The target is a bacterial HTH-type transcriptional regulator-like protein: MMKFRHLRYFVAVAEELNFTHAAERLNMAQPPLSQQTKQMEDDLGTILIERGSRPMRLTRAGGAMLEHATRIW

The starting binder is an antibody Fv, with heavy and light variable domains: VH: EVQLVQSGAEVKKPGASVKVSCKASGYTYTSIFMHWVRQAPGQGLEWIGYINTERDRATYRRKFQGRVTMTADTSTSTVYMELSSLRSEDTAVYYCARLGSKGDDGTYFAYWGQGTLVTVSS VL: DVQVTQSPSSLSASVGDRVTITCRSSQSNGIVKILITLSWYLHKPGKAPQLLIYEFSNRASGVPDRFSGSGSGTDFTLTISSLQPEDFATYYCQQEFNARSTFGQGTKVEIK

Computed backbone of the complex, before any changes:
Amino acid sequence: MMKFRHLRYFVAVAEELNFTHAAERLNMAQPPLSQQTKQMEDDLGTILIERGSRPMRLTRAGGAMLEHATRIW
Amino acid sequence: EVQLVQSGAEVKKPGASVKVSCKASGYTYTSIFMHWVRQAPGQGLEWIGYINTERDRATYRRKFQGRVTMTADTSTSTVYMELSSLRSEDTAVYYCARLGSKGDDGTYFAYWGQGTLVTVSS
Amino acid sequence: DVQVTQSPSSLSASVGDRVTITCRSSQSNGIVKILITLSWYLHKPGKAPQLLIYEFSNRASGVPDRFSGSGSGTDFTLTISSLQPEDFATYYCQQEFNARSTFGQGTKVEIK
Repeated sequence: MMKFRHLRYFVAVAEELNFTHAAERLNMAQPPLSQQTKQMEDDLGTILIERGSRPMRLTRAGGAMLEHATRIW
Repeated sequence: EVQLVQSGAEVKKPGASVKVSCKASGYTYTSIFMHWVRQAPGQGLEWIGYINTERDRATYRRKFQGRVTMTADTSTSTVYMELSSLRSEDTAVYYCARLGSKGDDGTYFAYWGQGTLVTVSS
Repeated sequence: DVQVTQSPSSLSASVGDRVTITCRSSQSNGIVKILITLSWYLHKPGKAPQLLIYEFSNRASGVPDRFSGSGSGTDFTLTISSLQPEDFATYYCQQEFNARSTFGQGTKVEIK
């Protein structure tokens, strides 16, 4: 079960597609945000964010997660 | 133990400026955001803005845009809030507040300075 | 900035009473609702505000379990299950969105 905090972090990253910008929106430093979203991916067993791409983008699973979050909330 | 210690009370005339300091001590300084909140007599809490101390960039509530400037001096672990063109309605206790250093859940107004009374009177 | 409406503005209650204070967020967009967070504070004259509840329902360290937070969508509640003499204070909700904060106007809780 994903915590609301992890969902909040993921949605911010998914909207900004930039960890530094997302961290600022969340009123937190970037390293903890990156670490927490990676932990979420590890817990789910799937990659949601393609960190190596420029511009950064979501994986297909990441896009589906964002759509699911929007529909439920 | 983290403490936020603010500068002392100020008495100012209308049209003047005031600069309040907030020094973090007793630590590890792990938060990069410092917020400012005020309370005028008989009023509720009012958020003014924050400064990102790592980037030395601030975000202000629209009401204060153009009159407030926040700066940081990381060498002394001190942030400043300057409010210009003071009016009597700016009389308030001004607080600095920062995110707690408590792991994943420490992104709240968990540490508050003691408050600085600013009085604006003729 | 995001707005919150807090009610009531004041209330009187006796020691032992259950007290409920509400906040309503002006934000109703699905993505925005996921991105907001809400906290509750206690504030006594001459003291700095004290964090009670963060992220909707989590009690801050050292806060008695008679304080609880709840809510969904745009409606959020602070409950004091059995009011104590030290709970005489003004209570504020605080909503955060995009690192910007908005406080409710406050609820003054007076002991009868």

The site is mostly helical. It includes charged target residues (Arg5, Arg8, Glu24, Arg25), nonpolar ones (Val11, Ala12, Leu66, Ala69) and a loop bearing Asn27 and Met28. Numbering runs sequentially along each chain and follows no antibody scheme. All structures and binding effects here are computed, not measured.

Each mutant is built on the best design so far, called the baseline, and compared with it.

## Mutant 1: two light-chain loops

Would light-chain Gly30→Val + Asn98→Gln make a stronger or a weaker candidate? Weaker, the prediction says.

The swaps add bulk in CDR-L1 and lengthen an amide side chain in CDR-L3. Neither the starting design nor the mutant can be placed reliably on the target, so contacts cannot explain the loss, and neither swap can be singled out.

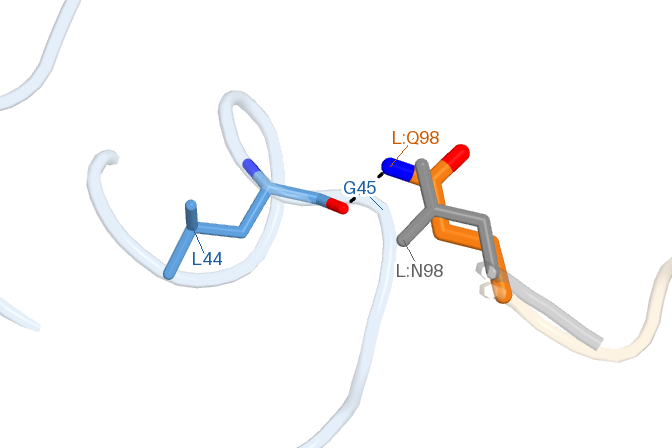
Light-chain Asn98→Gln, with the old binder overlaid on the new pose, shows the old side chain in gray, the new in orange and target Leu44 and Gly45 in blue. The close-ups each come from a single predicted structure, whose polar contacts are dashed; only those that persist from model to model count as bonds in the text.

## Mutant 2: heavy-chain 33

Does heavy-chain Phe33→Tyr make the binder less sticky? Yes, it is predicted to be less sticky.

Tyrosine adds a hydroxyl to this CDR-H1 ring. The extra polarity may be unwelcome, but with no dependable pose before or after, that is only a guess.

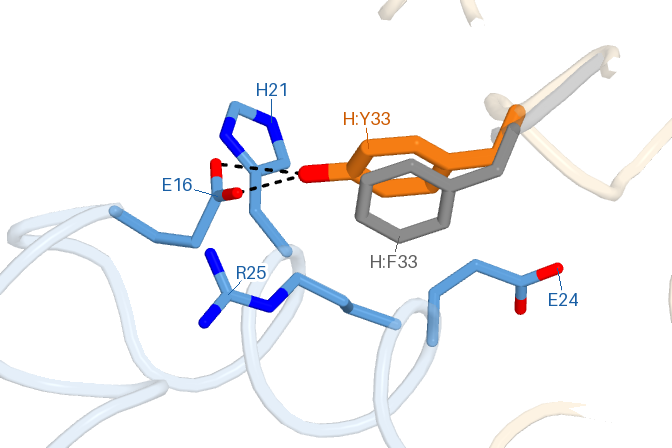
Heavy-chain Phe33→Tyr is overlaid near target Glu16, His21, Glu24 and Arg25.

## Mutant 3: heavy-chain 102

Is heavy-chain Lys102→Ser a swap you would regret ordering? No, predicted binding improves.

The binder now takes a credible pose, although this CDR-H3 serine makes no lasting contact in it. Removing a long, positive side chain may ease the approach to an arginine-rich site. This mutant becomes the baseline.

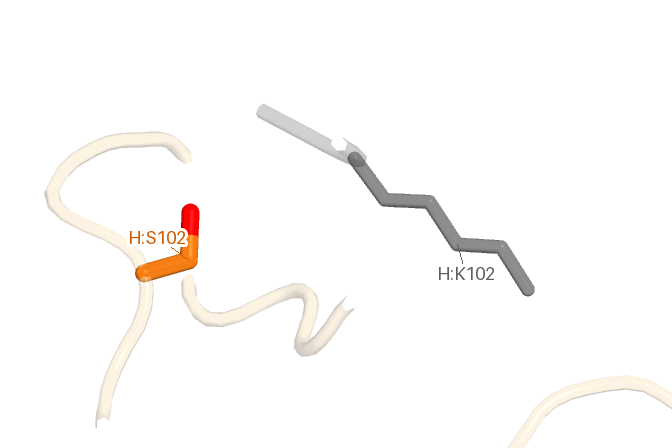
Heavy-chain Lys102→Ser is overlaid with no target residue close enough to draw.

## Mutant 4: heavy-chain 33

How should heavy-chain Phe33→Lys rank against the baseline? Far below it in predicted binding.

The phenylalanine rests against target Asn27 and Met28, whereas with lysine the binder has no reliable placement. A charge is probably costly to bury where a nonpolar ring sits.

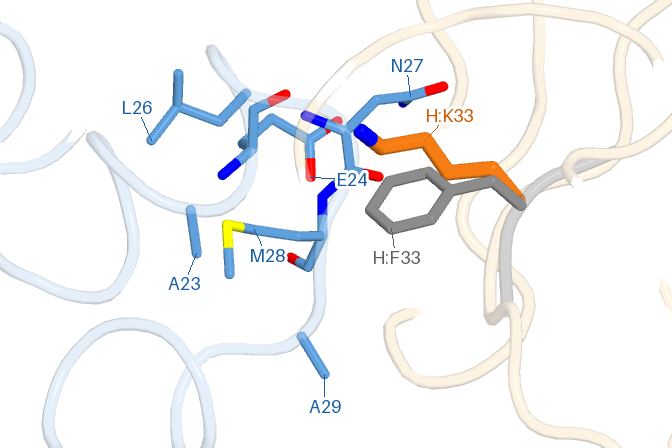
Heavy-chain Phe33→Lys is laid onto the earlier pose near target Glu24, Asn27 and Met28.

## Mutant 5: light-chain 97

Is the light-chain Phe97→Tyr mutant predicted to bind more strongly? Yes, it appears so.

In CDR-L3, phenylalanine has no consistent partner, while tyrosine just reaches target Arg25. Heavy-chain Phe33 also gains packing against target Glu24, so the benefit may be partly indirect. The swap is carried forward.

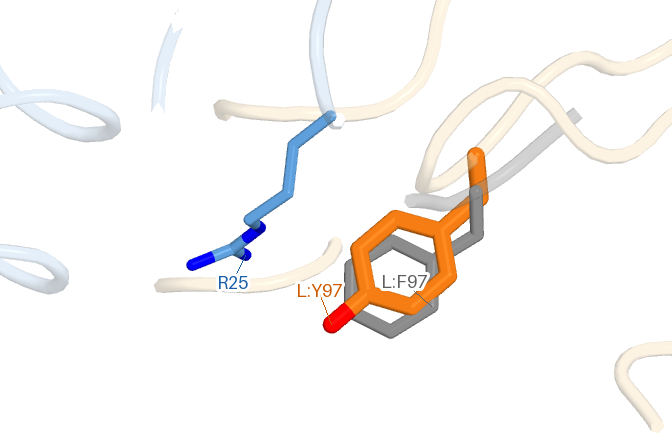
Light-chain Phe97→Tyr is shown beside target Arg25.

## Mutant 6: heavy-chain 50 and light-chain 36

Would heavy-chain Tyr50→Trp + light-chain Ile36→Leu give a stronger or a weaker binder? Weaker, as modelled.

Heavy-chain Tyr50, in CDR-H2, lies against target Glu24 and hydrogen-bonds to it. Tryptophan only grazes that glutamate, and heavy-chain Asn52 loses its hydrogen bond to it too. In CDR-L1, leucine gives up the isoleucine's faint contact with target Arg8.

Heavy-chain Arg57 gains a salt bridge to target Glu24, and light-chain Ala99 meets target Arg25. The lost hydrogen bonds plausibly outweigh these gains, but the swaps are not tested separately.

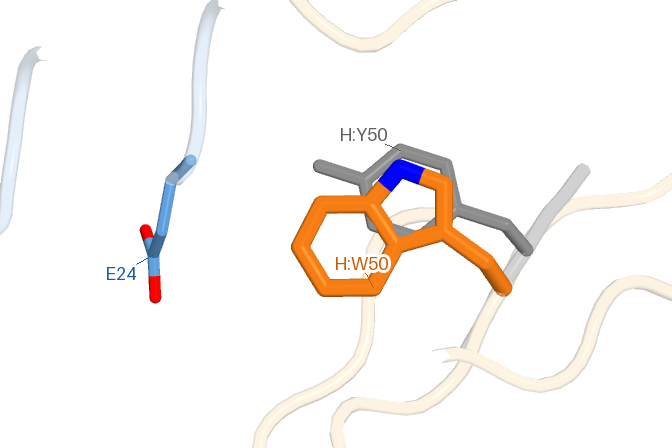
Heavy-chain Tyr50→Trp is shown beside target Glu24.

## Mutant 7: heavy-chain 104

With heavy-chain Asp104→Tyr, does the binder lose stickiness? Yes, it is expected to.

This CDR-H3 aspartate has no steady partner, and tyrosine reaches target Gln36. New contacts also form with target Asn27 and Arg8. However, heavy-chain Phe33 leaves target Glu24, and heavy-chain Gly106 loses its backbone hydrogen bond to target Arg5. Fitting the ring may shift the interface unfavorably.

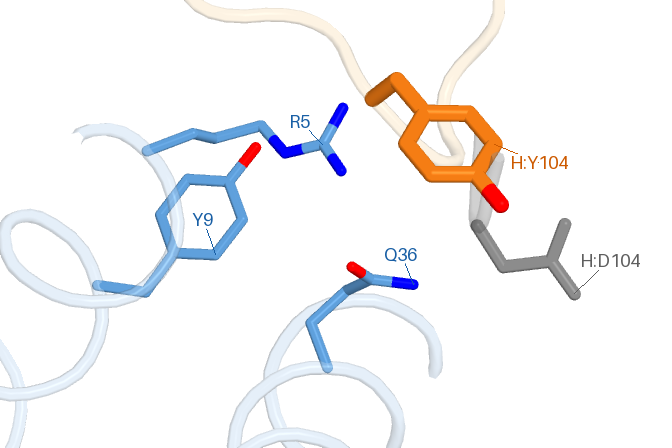
Heavy-chain Asp104→Tyr is overlaid near target Arg5, Tyr9 and Gln36.

## Mutant 8: heavy-chain 99

Would you regret ordering heavy-chain Leu99→Pro? Probably, as computed binding gets much worse.

The leucine's backbone, in CDR-H3, hydrogen-bonds to target Asn27, which proline merely brushes. Heavy-chain Phe33 and Gly106 again lose their links to target Glu24 and Arg5. Proline has no backbone NH and restricts the chain's shape, and either could spoil this loop's fit.

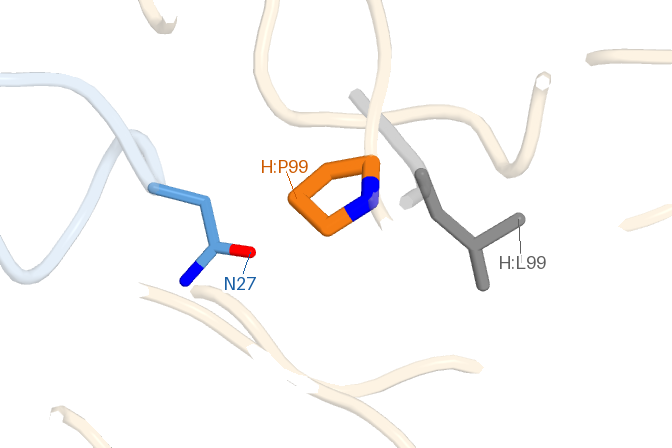
Heavy-chain Leu99→Pro is shown beside target Asn27.

## Mutant 9: light-chain 31

Where does light-chain Ile31→Trp rank in predicted binding? About level with the baseline.

The CDR-L1 isoleucine sits against target Thr70, while tryptophan finds no stable contact. A new hydrogen bond from light-chain Tyr97 to target Arg25 may offset the loss. The baseline keeps isoleucine.

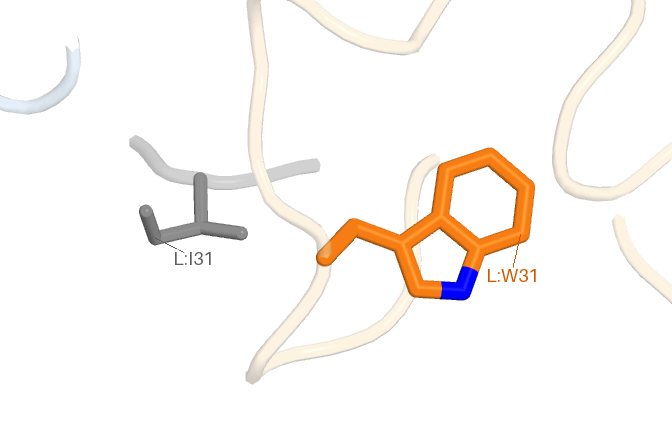
Light-chain Ile31→Trp is overlaid with no target residue near enough to show.

## Mutant 10: heavy-chain 101

Is heavy-chain Ser101→Gly predicted to strengthen binding? No, it appears to weaken it.

Serine lightly touches target Tyr9, Asn27 and Met28, and glycine keeps none of this. Salt bridges form elsewhere with target Arg5 and Arg8, but heavy-chain Phe33 slips off target Glu24 and heavy-chain Gly106 loses its bond to target Arg5. Glycine may leave CDR-H3 too flexible.

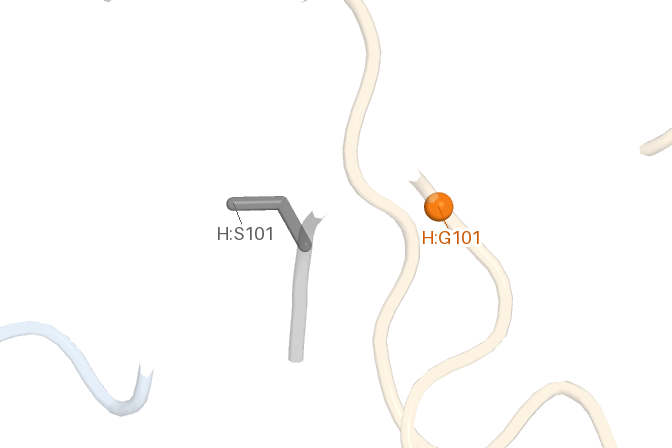
Heavy-chain Ser101→Gly is overlaid with no target residue within drawing range.

## Mutant 11: light-chain 35

Would light-chain Leu35→Phe be a stronger or a weaker candidate? Far weaker, by prediction.

This CDR-L1 leucine nestles against target Val11 and Ala12. Phenylalanine keeps both, spreads onto target Arg8, Arg25 and Leu26, and makes a backbone hydrogen bond to that same Arg8. Yet light-chain Thr37 loses its packing against target Arg8, and heavy-chain Gly106 its bond to target Arg5. The longer list of neighbors may reflect crowding by the larger ring.

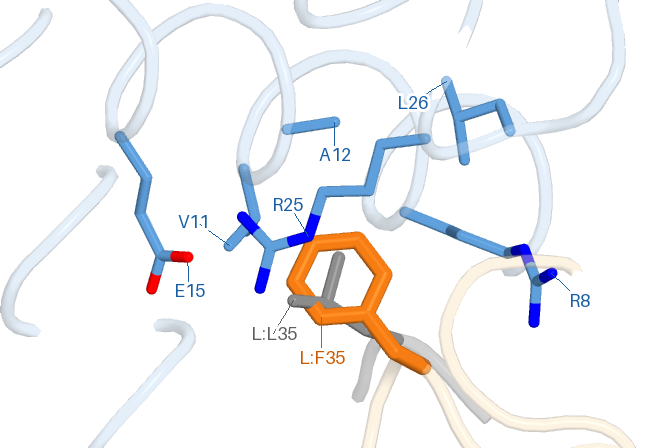
Light-chain Leu35→Phe is shown among target Arg8, Val11, Ala12, Glu15, Arg25 and Leu26.

## Mutant 12: heavy-chain 33

Does heavy-chain Phe33→Met leave the binder less sticky? No, it is predicted to become stickier.

Methionine keeps the ring's packing against target Glu24 and Asn27, though not target Met28. In CDR-H2, heavy-chain Asn52 and Arg55 now press against target Glu24, and the arginine hydrogen-bonds to target His21. A slim, flexible, nonpolar side chain may let that loop move closer, without the polarity of tyrosine or the charge of lysine. This is the new baseline.

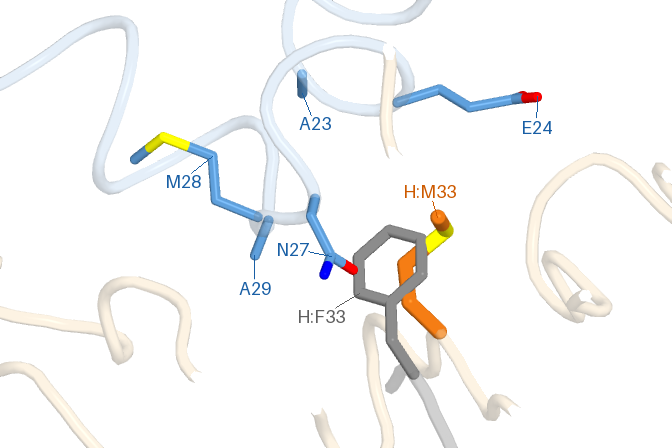
Heavy-chain Phe33→Met is shown near target Glu24, Asn27 and Met28.

## Mutant 13: heavy-chain 102 and light-chain 31

Is heavy-chain Ser102→Leu + light-chain Ile31→Leu an order you would regret? No, modelled binding improves.

In the current baseline, heavy-chain Ser102 hydrogen-bonds to target Tyr9, and leucine trades that for packing against target Arg5 and Gln36. Light-chain Ile31 now touches target Val11, and leucine extends the contact to target Leu66, Ala69 and Thr70.

Heavy-chain Ser101 also settles against target Met28 and light-chain Glu96 hydrogen-bonds to target Asn27, while heavy-chain Gly106 loses its bond to target Arg5. Better nonpolar packing is a likely explanation, though neither swap can take the credit alone. Both are kept.

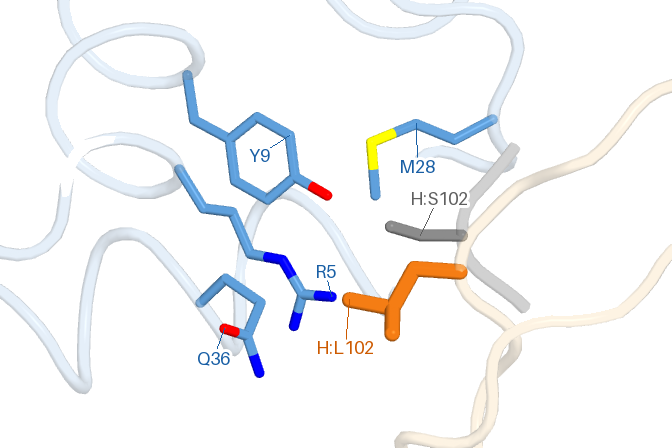
Heavy-chain Ser102→Leu is shown among target Arg5, Tyr9, Met28 and Gln36.

## Mutant 14: heavy-chain 98 and light-chain 55

How does heavy-chain Arg98→Tyr + light-chain Glu55→Tyr rank? Below the baseline in computed binding.

The CDR-H3 arginine hydrogen-bonds to target Asn27, and its replacement holds no contact. The CDR-L2 glutamate forms a salt bridge with target Arg5, whereas tyrosine only skims target Arg8. Heavy-chain Asp104 gains a backbone hydrogen bond to target Arg5, apparently too little to compensate. Either swap, or both, could be responsible.

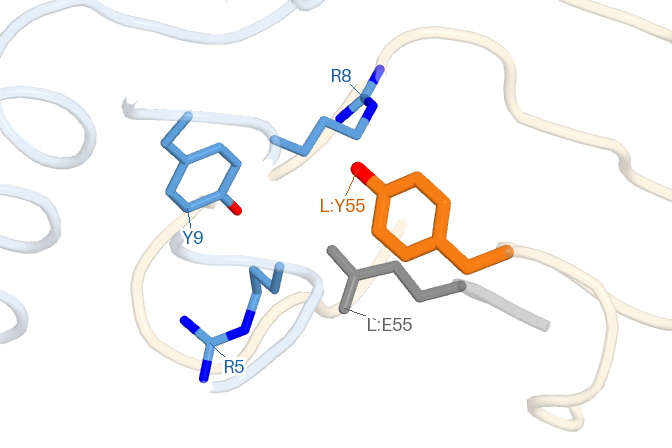
Light-chain Glu55→Tyr is shown near target Arg5, Arg8 and Tyr9.

## Mutant 15: heavy-chain 104

Is the heavy-chain Asp104→Trp mutant predicted to bind more strongly? No, more weakly, it appears.

Aspartate lies at the edge of target Pro31, Pro32 and Gln35, and tryptophan leans on both prolines. Meanwhile heavy-chain Met33, Arg57 and Ser101 lose packing against target Asn27, Glu24 and Met28, respectively. As with tyrosine here, a large ring seems to gain local contact at the expense of the central interface.

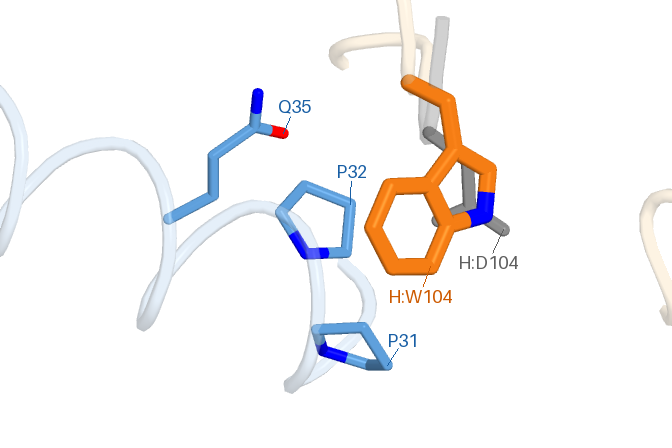
Heavy-chain Asp104→Trp is shown beside target Pro31, Pro32 and Gln35.

## The resulting design

Mutant 13 is the best overall, far above the start in predicted binding: VH: EVQLVQSGAEVKKPGASVKVSCKASGYTYTSIMMHWVRQAPGQGLEWIGYINTERDRATYRRKFQGRVTMTADTSTSTVYMELSSLRSEDTAVYYCARLGSLGDDGTYFAYWGQGTLVTVSS VL: DVQVTQSPSSLSASVGDRVTITCRSSQSNGLVKILITLSWYLHKPGKAPQLLIYEFSNRASGVPDRFSGSGSGTDFTLTISSLQPEDFATYYCQQEYNARSTFGQGTKVEIK

It carries heavy-chain Phe33→Met + Lys102→Leu and light-chain Ile31→Leu + Phe97→Tyr, and its interface is modelled with confidence.

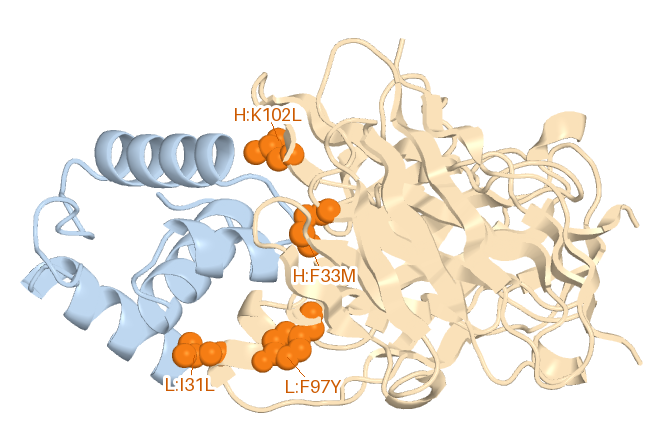
The final complex shows the target in pale blue, the binder in pale orange and the side chains that differ from the start as orange spheres.

## What this target wants

The predictions favor a polar network around target Glu24 and Asn27. Heavy-chain Tyr50, Asn52, Arg55 and Arg57 offer the glutamate hydrogen bonds and positive charge. The asparagine is held by heavy-chain His35 and Arg98, the backbone of heavy-chain Leu99 and Gly100, and light-chain Glu96. Acidic light-chain Glu55 and Glu96 pair with target Arg5 and Arg8.

Around this network, they favor medium-sized nonpolar side chains: methionine at heavy-chain 33, leucine at light-chain 35 and, tested as a pair, leucines at heavy-chain 102 and light-chain 31. Tyrosine is preferred to phenylalanine at light-chain 97.

They disfavor lysine at heavy-chain 33 or 102, tyrosine at heavy-chain 33, proline at heavy-chain 99 and glycine at heavy-chain 101. Aromatic rings at heavy-chain 104 or light-chain 35 are also best avoided, since they add local contact yet lower predicted binding.